# Fitting a nanobody to an acidic helix of a Vibrio acyl-CoA synthetase

A surface that mixes glutamates with small polar and hydrophobic side chains poses an awkward problem: a binder has to cover the greasy parts without stripping water from carboxylates it cannot partner. The target here was such a largely helical surface on an acyl-CoA synthetase from Vibrio, possibly a single domain of it, and the binder was a 118-residue nanobody. Every structure and every verdict on binding below came from calculation, not experiment.

Target sequence: MNKLSTIFLTSVLSIVSTQALAHPLERLIEKNTTLYTESTESKESAYEEAMSMLTELKASSSIELKQQLDVYAINLVHKSISLDEGTYITAQEYMNEEGELLYKGVLNVAYQYLQLESNR

Starting nanobody: QVQLVETGGGLVQPGGSLKLSCAASGSDVNRNVMGWYRQAPGKQRELVATMYTSGSTYSEDSVKGRFTISRDNAKNTVYLQMNSLKPEDTAVYYCNARNVLNRELSYWGQGTQVTVSS

A model of the two together, with the target as the first chain:
Amino acid sequence: MNKLSTIFLTSVLSIVSTQALAHPLERLIEKNTTLYTESTESKESAYEEAMSMLTELKASSSIELKQQLDVYAINLVHKSISLDEGTYITAQEYMNEEGELLYKGVLNVAYQYLQLESNR
Amino acid sequence: QVQLVETGGGLVQPGGSLKLSCAASGSDVNRNVMGWYRQAPGKQRELVATMYTSGSTYSEDSVKGRFTISRDNAKNTVYLQMNSLKPEDTAVYYCNARNVLNRELSYWGQGTQVTVSS
């Protein structure tokens, strides 16, 4: 980008700064992934386990999230991984082979990151 | 390196009280599901109480109303207040920290002996 384009973008940036600062060569990637808790003997415990996972994810850095969510990202912008809106928790009831009724918390995690475009 | 150190065990008469402490280093107690477990001679280790990262707690029926788990984040310590102790509460008490996102990251303290005898 030449100086003129940067100056023009800067004068508008005070209104739309985050999108303008995310250079035309960066793409926002939005993903979902599912995490499961340990099995529990009650539905209430399954929700508490899943809420504990969400609390830990919210306290995690972008670097930690990459490992915790098993994120595979090509040309990842450094430290750009973050949780997104739309994360929610459900509880799954199931019966094991011994006939025991058990529960797992199911955390549907919405996250996003920036990807550098390398084809130019 | 996560390290858990239990203290506060001892000999007490039935009906007495003890407060156990679990001091943690290498990980924050508010970022782990913290638990107290106990193991009596010849028995399997059993859960006593749980402190979830949210601060919600769970206690087993056998100790509900008598034992209270609590957390002090500034001291990075989890407690078990044990009231109305009974001989059947005699056991080695263990602190546990587990990472809910990586099940292989589960840590145990060395244990502290609690003996309730008349």

Residues are numbered sequentially along each chain, not by an antibody scheme. The starting design had no reliable pose on the target. Each variant carried one or more swaps in the nanobody and was compared with the current lead, the best design up to that point.

## 1. Tyr58→Lys

Predicted affinity rose with Tyr58→Lys in CDR2. A defined complex emerged, with the lysine hydrogen-bonded to target Ser45. A flexible cation plausibly suited this acidic neighborhood better than an aromatic ring, and the variant became the current lead.

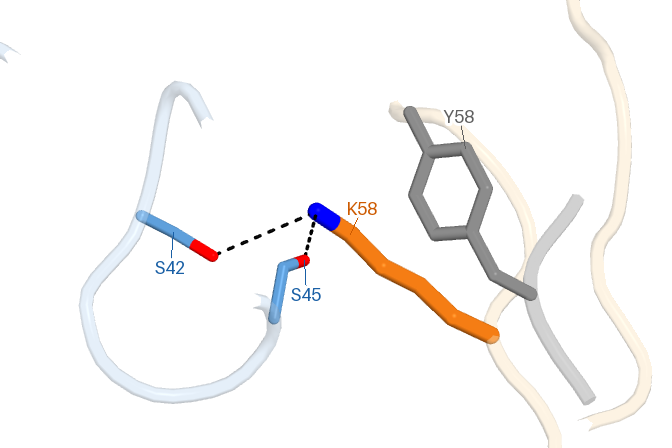
Tyr58→Lys beside target Ser42 and Ser45, with the old side chain gray, the new one orange and target residues blue. Each close-up shows one of several predicted models, with close polar atoms joined by dashes; the text counts only contacts that most of the models share.

## 2. Tyr52→Phe/Leu101→Val

Tyr52→Phe/Leu101→Val came out behind in the prediction, and its placement became uncertain. In the lead, Tyr52 of CDR2 lay against target Glu48 and Glu49, while Leu101 of CDR3 nestled among target Met53, Glu56, Leu57 and Gln68. Either the missing hydroxyl or the shorter aliphatic side chain could have been responsible.

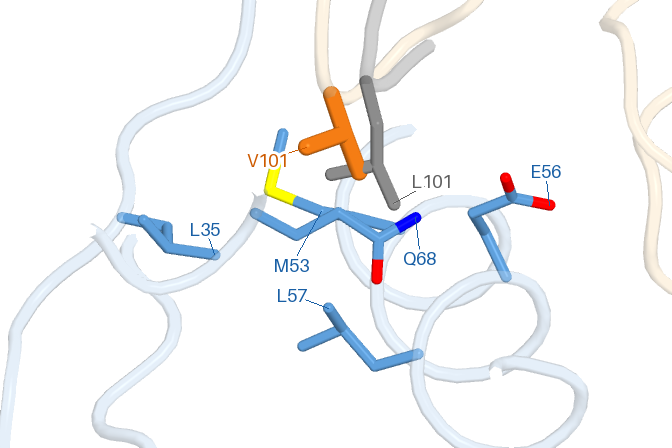
Leu101→Val with target Leu35, Met53, Glu56, Leu57 and Gln68.

## 3. Asn32→Leu

With Asn32→Leu in CDR1, predicted binding was essentially unchanged. Neither side chain made a persistent contact with the target, and the swap was not kept.

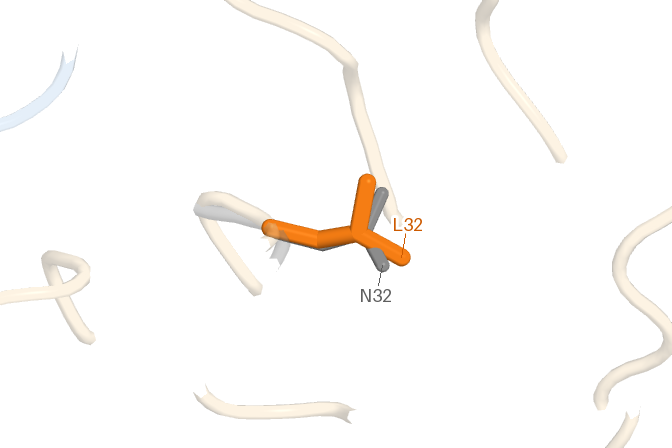
Asn32→Leu, with no target residue near enough to draw.

## 4. Arg31→Val/Leu101→Tyr

Arg31→Val/Leu101→Tyr was strongly disfavored by the calculation. No reliable pose remained. Valine could not replace the salt bridge from Arg31 in CDR1 to target Glu56, and tyrosine brought a rigid, polar-tipped ring to the leucine's partly hydrophobic seat. The two effects could not be separated.

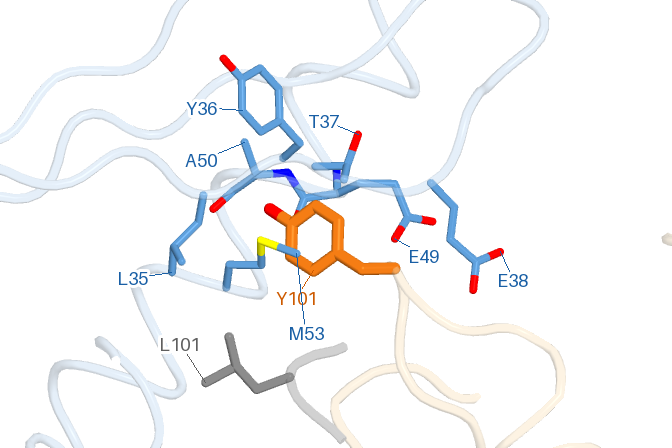
Leu101→Tyr laid onto the earlier pose, with target Leu35, Tyr36, Glu38, Glu49 and Met53 among the residues drawn.

## 5. Arg31→Thr/Arg98→Ile/Val100→Ala

Predicted affinity fell sharply with Arg31→Thr/Arg98→Ile/Val100→Ala, and the model no longer settled on a complex. The swaps removed the arginines that had paired with target Glu56 and Glu49, respectively, and trimmed the CDR3 valine that had rested on target Ser52 and Met53. Losing both charge complementarity and packing was probably too much.

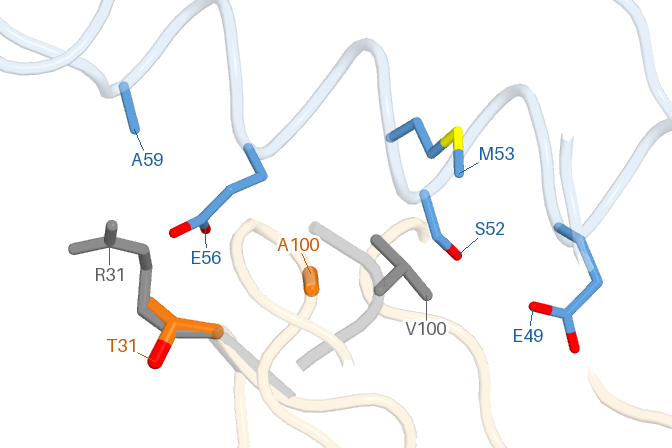
Val100→Ala and Arg31→Thr laid onto the earlier pose, with target Glu49, Ser52, Met53, Glu56 and Ala59.

## 6. Val100→Tyr

Val100→Tyr was predicted to bind much worse. This single swap was enough to leave the pose undefined. Valine had sat directly against target Ser52 and Met53, so the likely reading was that a large ring did not fit between loop and helix.

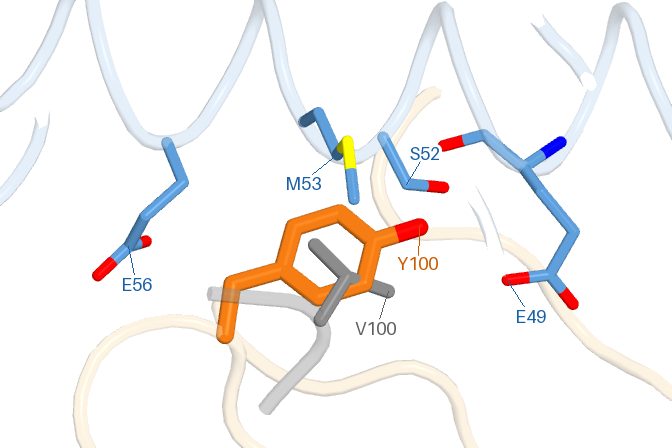
Val100→Tyr laid onto the earlier pose, with target Glu49, Ser52, Met53 and Glu56.

## 7. Asn99→Ser/Asn102→Arg

Predicted binding was greatly improved by Asn99→Ser/Asn102→Arg in CDR3. Serine kept the asparagine's hydrogen bond to target Glu56, while Arg102, replacing a residue with no lasting contact, only grazed target Glu56 and Gln68.

The larger change lay between them. The backbones of Val100 and Leu101 both gained hydrogen bonds to target Glu56, Val100 traded target Ser52 for Glu49, and Arg31 gave up its salt bridge. The loop seemed to have closed around the carboxylate, an attractive arrangement because backbone amides can satisfy a charge without immobilizing a long side chain. Neither swap could be credited alone, and both passed into the current lead.

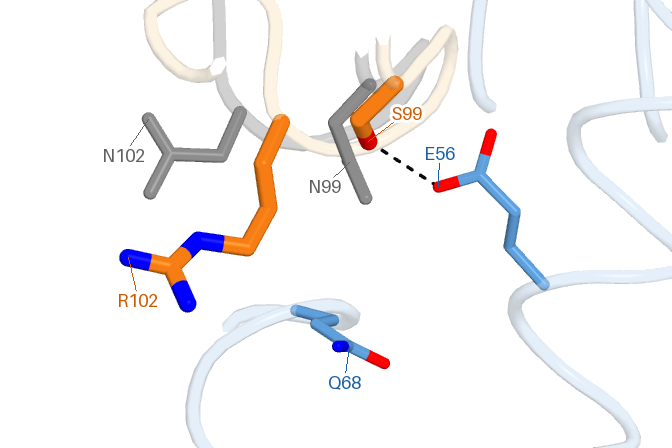
Asn99→Ser and Asn102→Arg with target Glu56 and Gln68.

## 8. Arg98→Val/Leu101→Trp

Arg98→Val/Leu101→Trp came out far behind in the prediction, with no trustworthy pose. Valine took away the partner of target Glu49. Tryptophan may also have crowded the spot where Leu101 both met target Met53 and Leu57 and offered its backbone to Glu56.

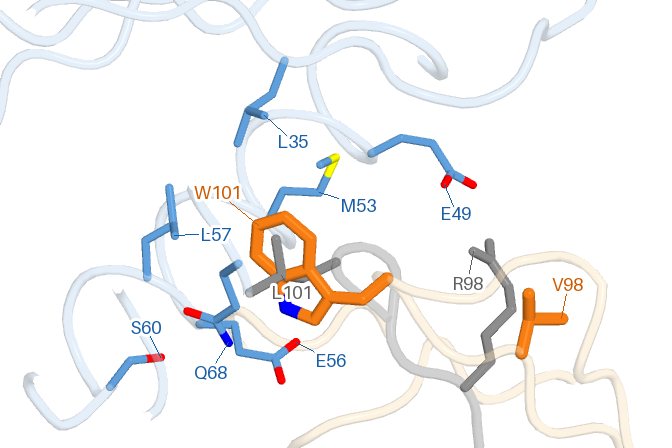
Leu101→Trp and Arg98→Val with target Leu35, Glu49, Met53, Glu56, Leu57, Ser60 and Gln68.

## 9. Leu101→Met

Predicted affinity fell with Leu101→Met. Methionine kept all the leucine's contacts and reached target Leu35 as well, and binder Ser56 gained packing against target Glu48. However, Val100 left target Glu49, and Arg103 lost a hydrogen bond to the backbone of target Thr37. The longer, more flexible side chain may have seated CDR3 less well despite touching more of the target.

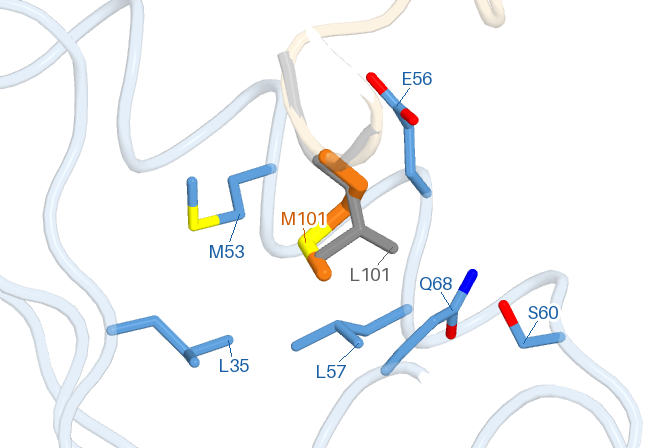
Leu101→Met with target Leu35, Met53, Glu56, Leu57, Ser60 and Gln68.

## 10. Thr53→Val/Lys58→Ile/Val100→Ile

The calculation heavily disfavored Thr53→Val/Lys58→Ile/Val100→Ile. Valine preserved the CDR2 threonine's packing on target Ser52 and Thr55 but none of its hydrogen bonds to them. Ile58 lay against target Glu44 and Ser45, where lysine had by now been making only a glancing contact with the serine. Ile100 held on to target Met53 and Glu56 but lost Glu49.

The hydrogen bonds from Ser54 to target Glu48 and from Arg103 to target Thr37 also disappeared. Taken together, the swaps traded polar interactions for hydrocarbon, apparently a poor bargain here.

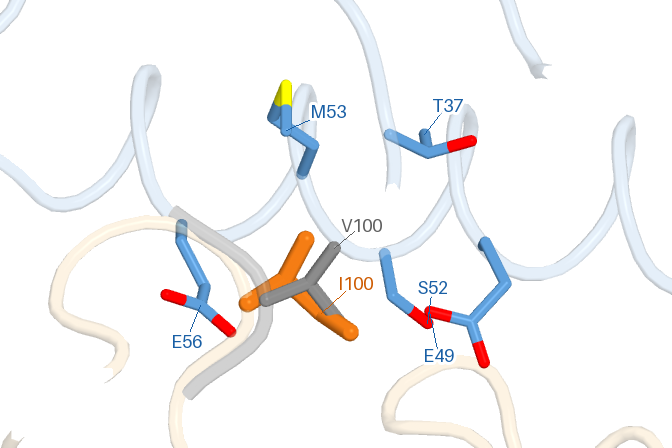
Val100→Ile with target Thr37, Glu49, Ser52, Met53 and Glu56.

## 11. Arg98→Lys/Leu101→Phe

Predicted binding was much reduced by Arg98→Lys/Leu101→Phe. Lysine kept the charge but not the bridge to target Glu49, perhaps for want of arginine's reach and forked geometry. Phe101 added target Leu35 to its neighbors but lost the backbone bond to Glu56. Binder Thr53 slipped off target Thr55 and rearranged its bonding to Ser52. A new bridge from Arg31 to target Glu64 evidently did not compensate.

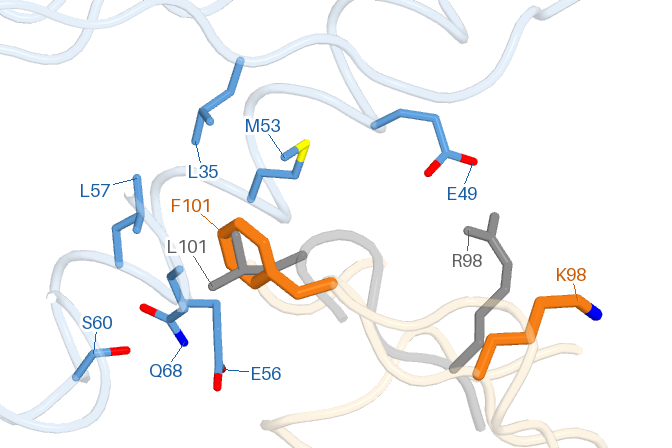
Leu101→Phe and Arg98→Lys with target Leu35, Glu49, Met53, Glu56, Leu57, Ser60 and Gln68.

## 12. Ser99→Tyr/Leu101→Phe/Arg102→Lys

Ser99→Tyr/Leu101→Phe/Arg102→Lys was predicted to bind worse. Tyr99 hydrogen-bonded to target Glu56 and Gln68, and Arg31 bridged to target Glu56 and Glu64, while Lys102 found no stable partner. Phe101 again reached target Leu35 and again lacked the backbone bond to Glu56, and CDR2 lost hydrogen bonds through Thr53 and Ser54. The setback was milder than in the previous variant, possibly because Arg98 remained, though the other swaps differed too.

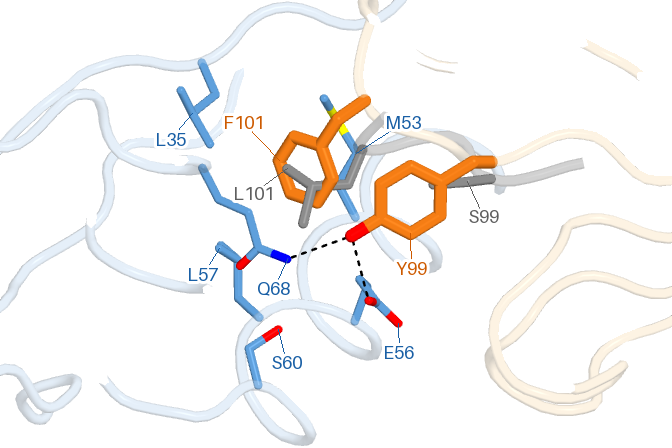
Leu101→Phe and Ser99→Tyr with target Leu35, Met53, Glu56, Leu57, Ser60 and Gln68.

## 13. Asn30→Asp/Asn32→Leu/Ser56→Ala

Asn30→Asp/Asn32→Leu/Ser56→Ala came out ahead in the prediction. In CDR1, Asp30 and Leu32 just brushed target Thr55 and Glu56, respectively, where the asparagines had made no steady contact. In CDR2, Ala56 rested against target Glu48 in place of the serine's hydrogen bond, leaving Ser54 to satisfy that carboxylate. These small changes did not clearly explain the gain, and Asn32→Leu alone had been neutral on an earlier lead. All three swaps were carried forward.

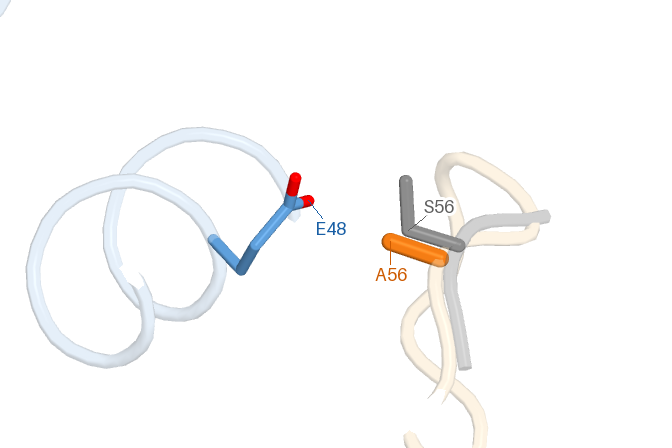
Ser56→Ala beside target Glu48.

## 14. Glu104→Gly/Leu105→Asn

Glu104→Gly/Leu105→Asn left predicted binding about where it was. Neither CDR3 position engaged the target before or after, but the loop adjusted. Arg102 gained hydrogen bonds to target Gln67 and Gln68, Val100 moved from target Glu49 to Ser52, and Leu101 lost target Met53 and its backbone bond to Glu56. Gains and losses seemed to cancel, and the current lead stood.

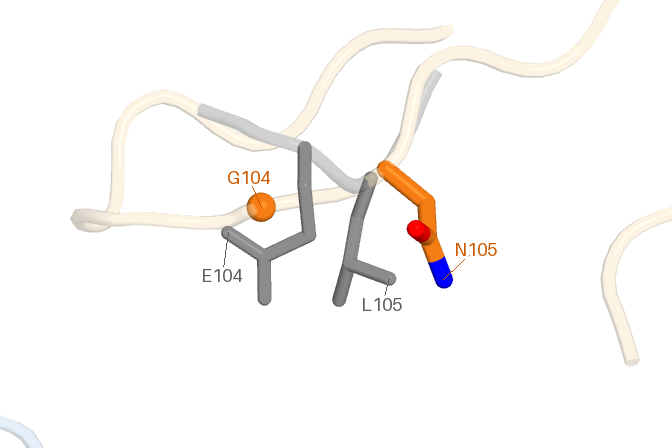
Glu104→Gly and Leu105→Asn, with the old binder laid onto the new pose and no target residue near enough to draw.

## 15. Tyr52→Arg/Thr53→Asn

Predicted affinity fell steeply with Tyr52→Arg/Thr53→Asn, and the complex could no longer be placed with confidence. Arginine might seem a natural partner for target Glu48 and Glu49, but it replaced a ring that had lain against both. Asparagine, though polar, may have been unable to copy threonine's compact fit to target Ser52 and Thr55.

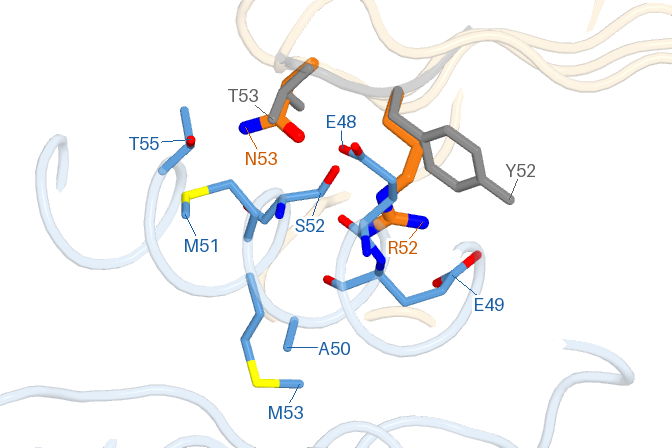
Thr53→Asn and Tyr52→Arg laid onto the earlier pose, with the target stretch from Glu48 to Met53, and Thr55.

## 16. Tyr52→Leu/Thr53→Arg

Tyr52→Leu/Thr53→Arg was predicted to bind far worse. The nanobody shifted, so that Leu52 met target Glu38 and Glu49, and Arg53 bonded to target Ser52 and bridged to Glu56 but left Thr55. Arg98 switched from target Glu49 to Glu38, Ser54 moved from target Glu48 to Glu49, and Ala56 also lost Glu48. The new ion pairs apparently could not make up for the original fit of CDR2 along the helix.

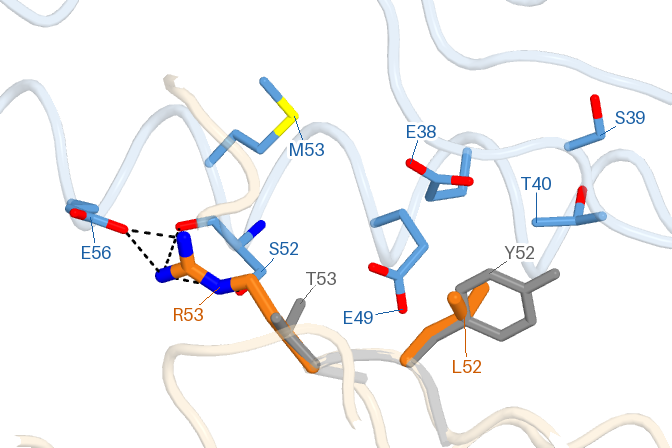
Thr53→Arg and Tyr52→Leu, with the old binder laid onto the new pose and target Glu38, Glu49, Ser52, Met53 and Glu56 among the residues drawn.

## The final design

The best design overall was variant 13, which carried Asn30→Asp/Asn32→Leu/Ser56→Ala/Tyr58→Lys/Asn99→Ser/Asn102→Arg. It had a confidently modelled interface and was predicted to bind far better than the start.

Final nanobody: QVQLVETGGGLVQPGGSLKLSCAASGSDVDRLVMGWYRQAPGKQRELVATMYTSGATKSEDSVKGRFTISRDNAKNTVYLQMNSLKPEDTAVYYCNARSVLRRELSYWGQGTQVTVSS

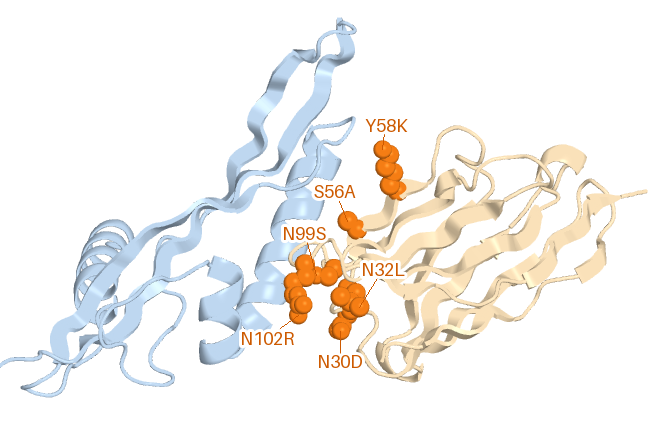
The whole final complex, with the target pale blue, the binder pale orange and side chains that differ from the start as orange spheres.

## What this target wants

The predictions favored a CDR3 that gave each glutamate a well-placed partner. Ser99 and the backbones of Val100 and Leu101 held target Glu56, Arg98 paired with target Glu49, and Arg103 bridged to target Glu38 while bonding to the backbone of Tyr36. Around target Met53 and Leu57, the preference was for modest branched aliphatics, valine at binder position 100 and leucine at 101.

In CDR2, the favored arrangement had a tyrosine at 52 against target Glu48 and Glu49, a threonine at 53 bonding to target Ser52 and Thr55, and small residues, Ser54 and Ala56, at target Glu48. Lysine was preferred to tyrosine at 58, although its direct contact faded.

The calculations argued against aromatic bulk at 100 or 101, methionine at 101, and replacing Tyr52, Thr53 or Arg98. Apart from Val100→Tyr and Leu101→Met, those warnings rested on combined swaps. Extra contacts or salt bridges did not improve predicted binding when they came at the expense of the existing hydrogen bonds to the helix.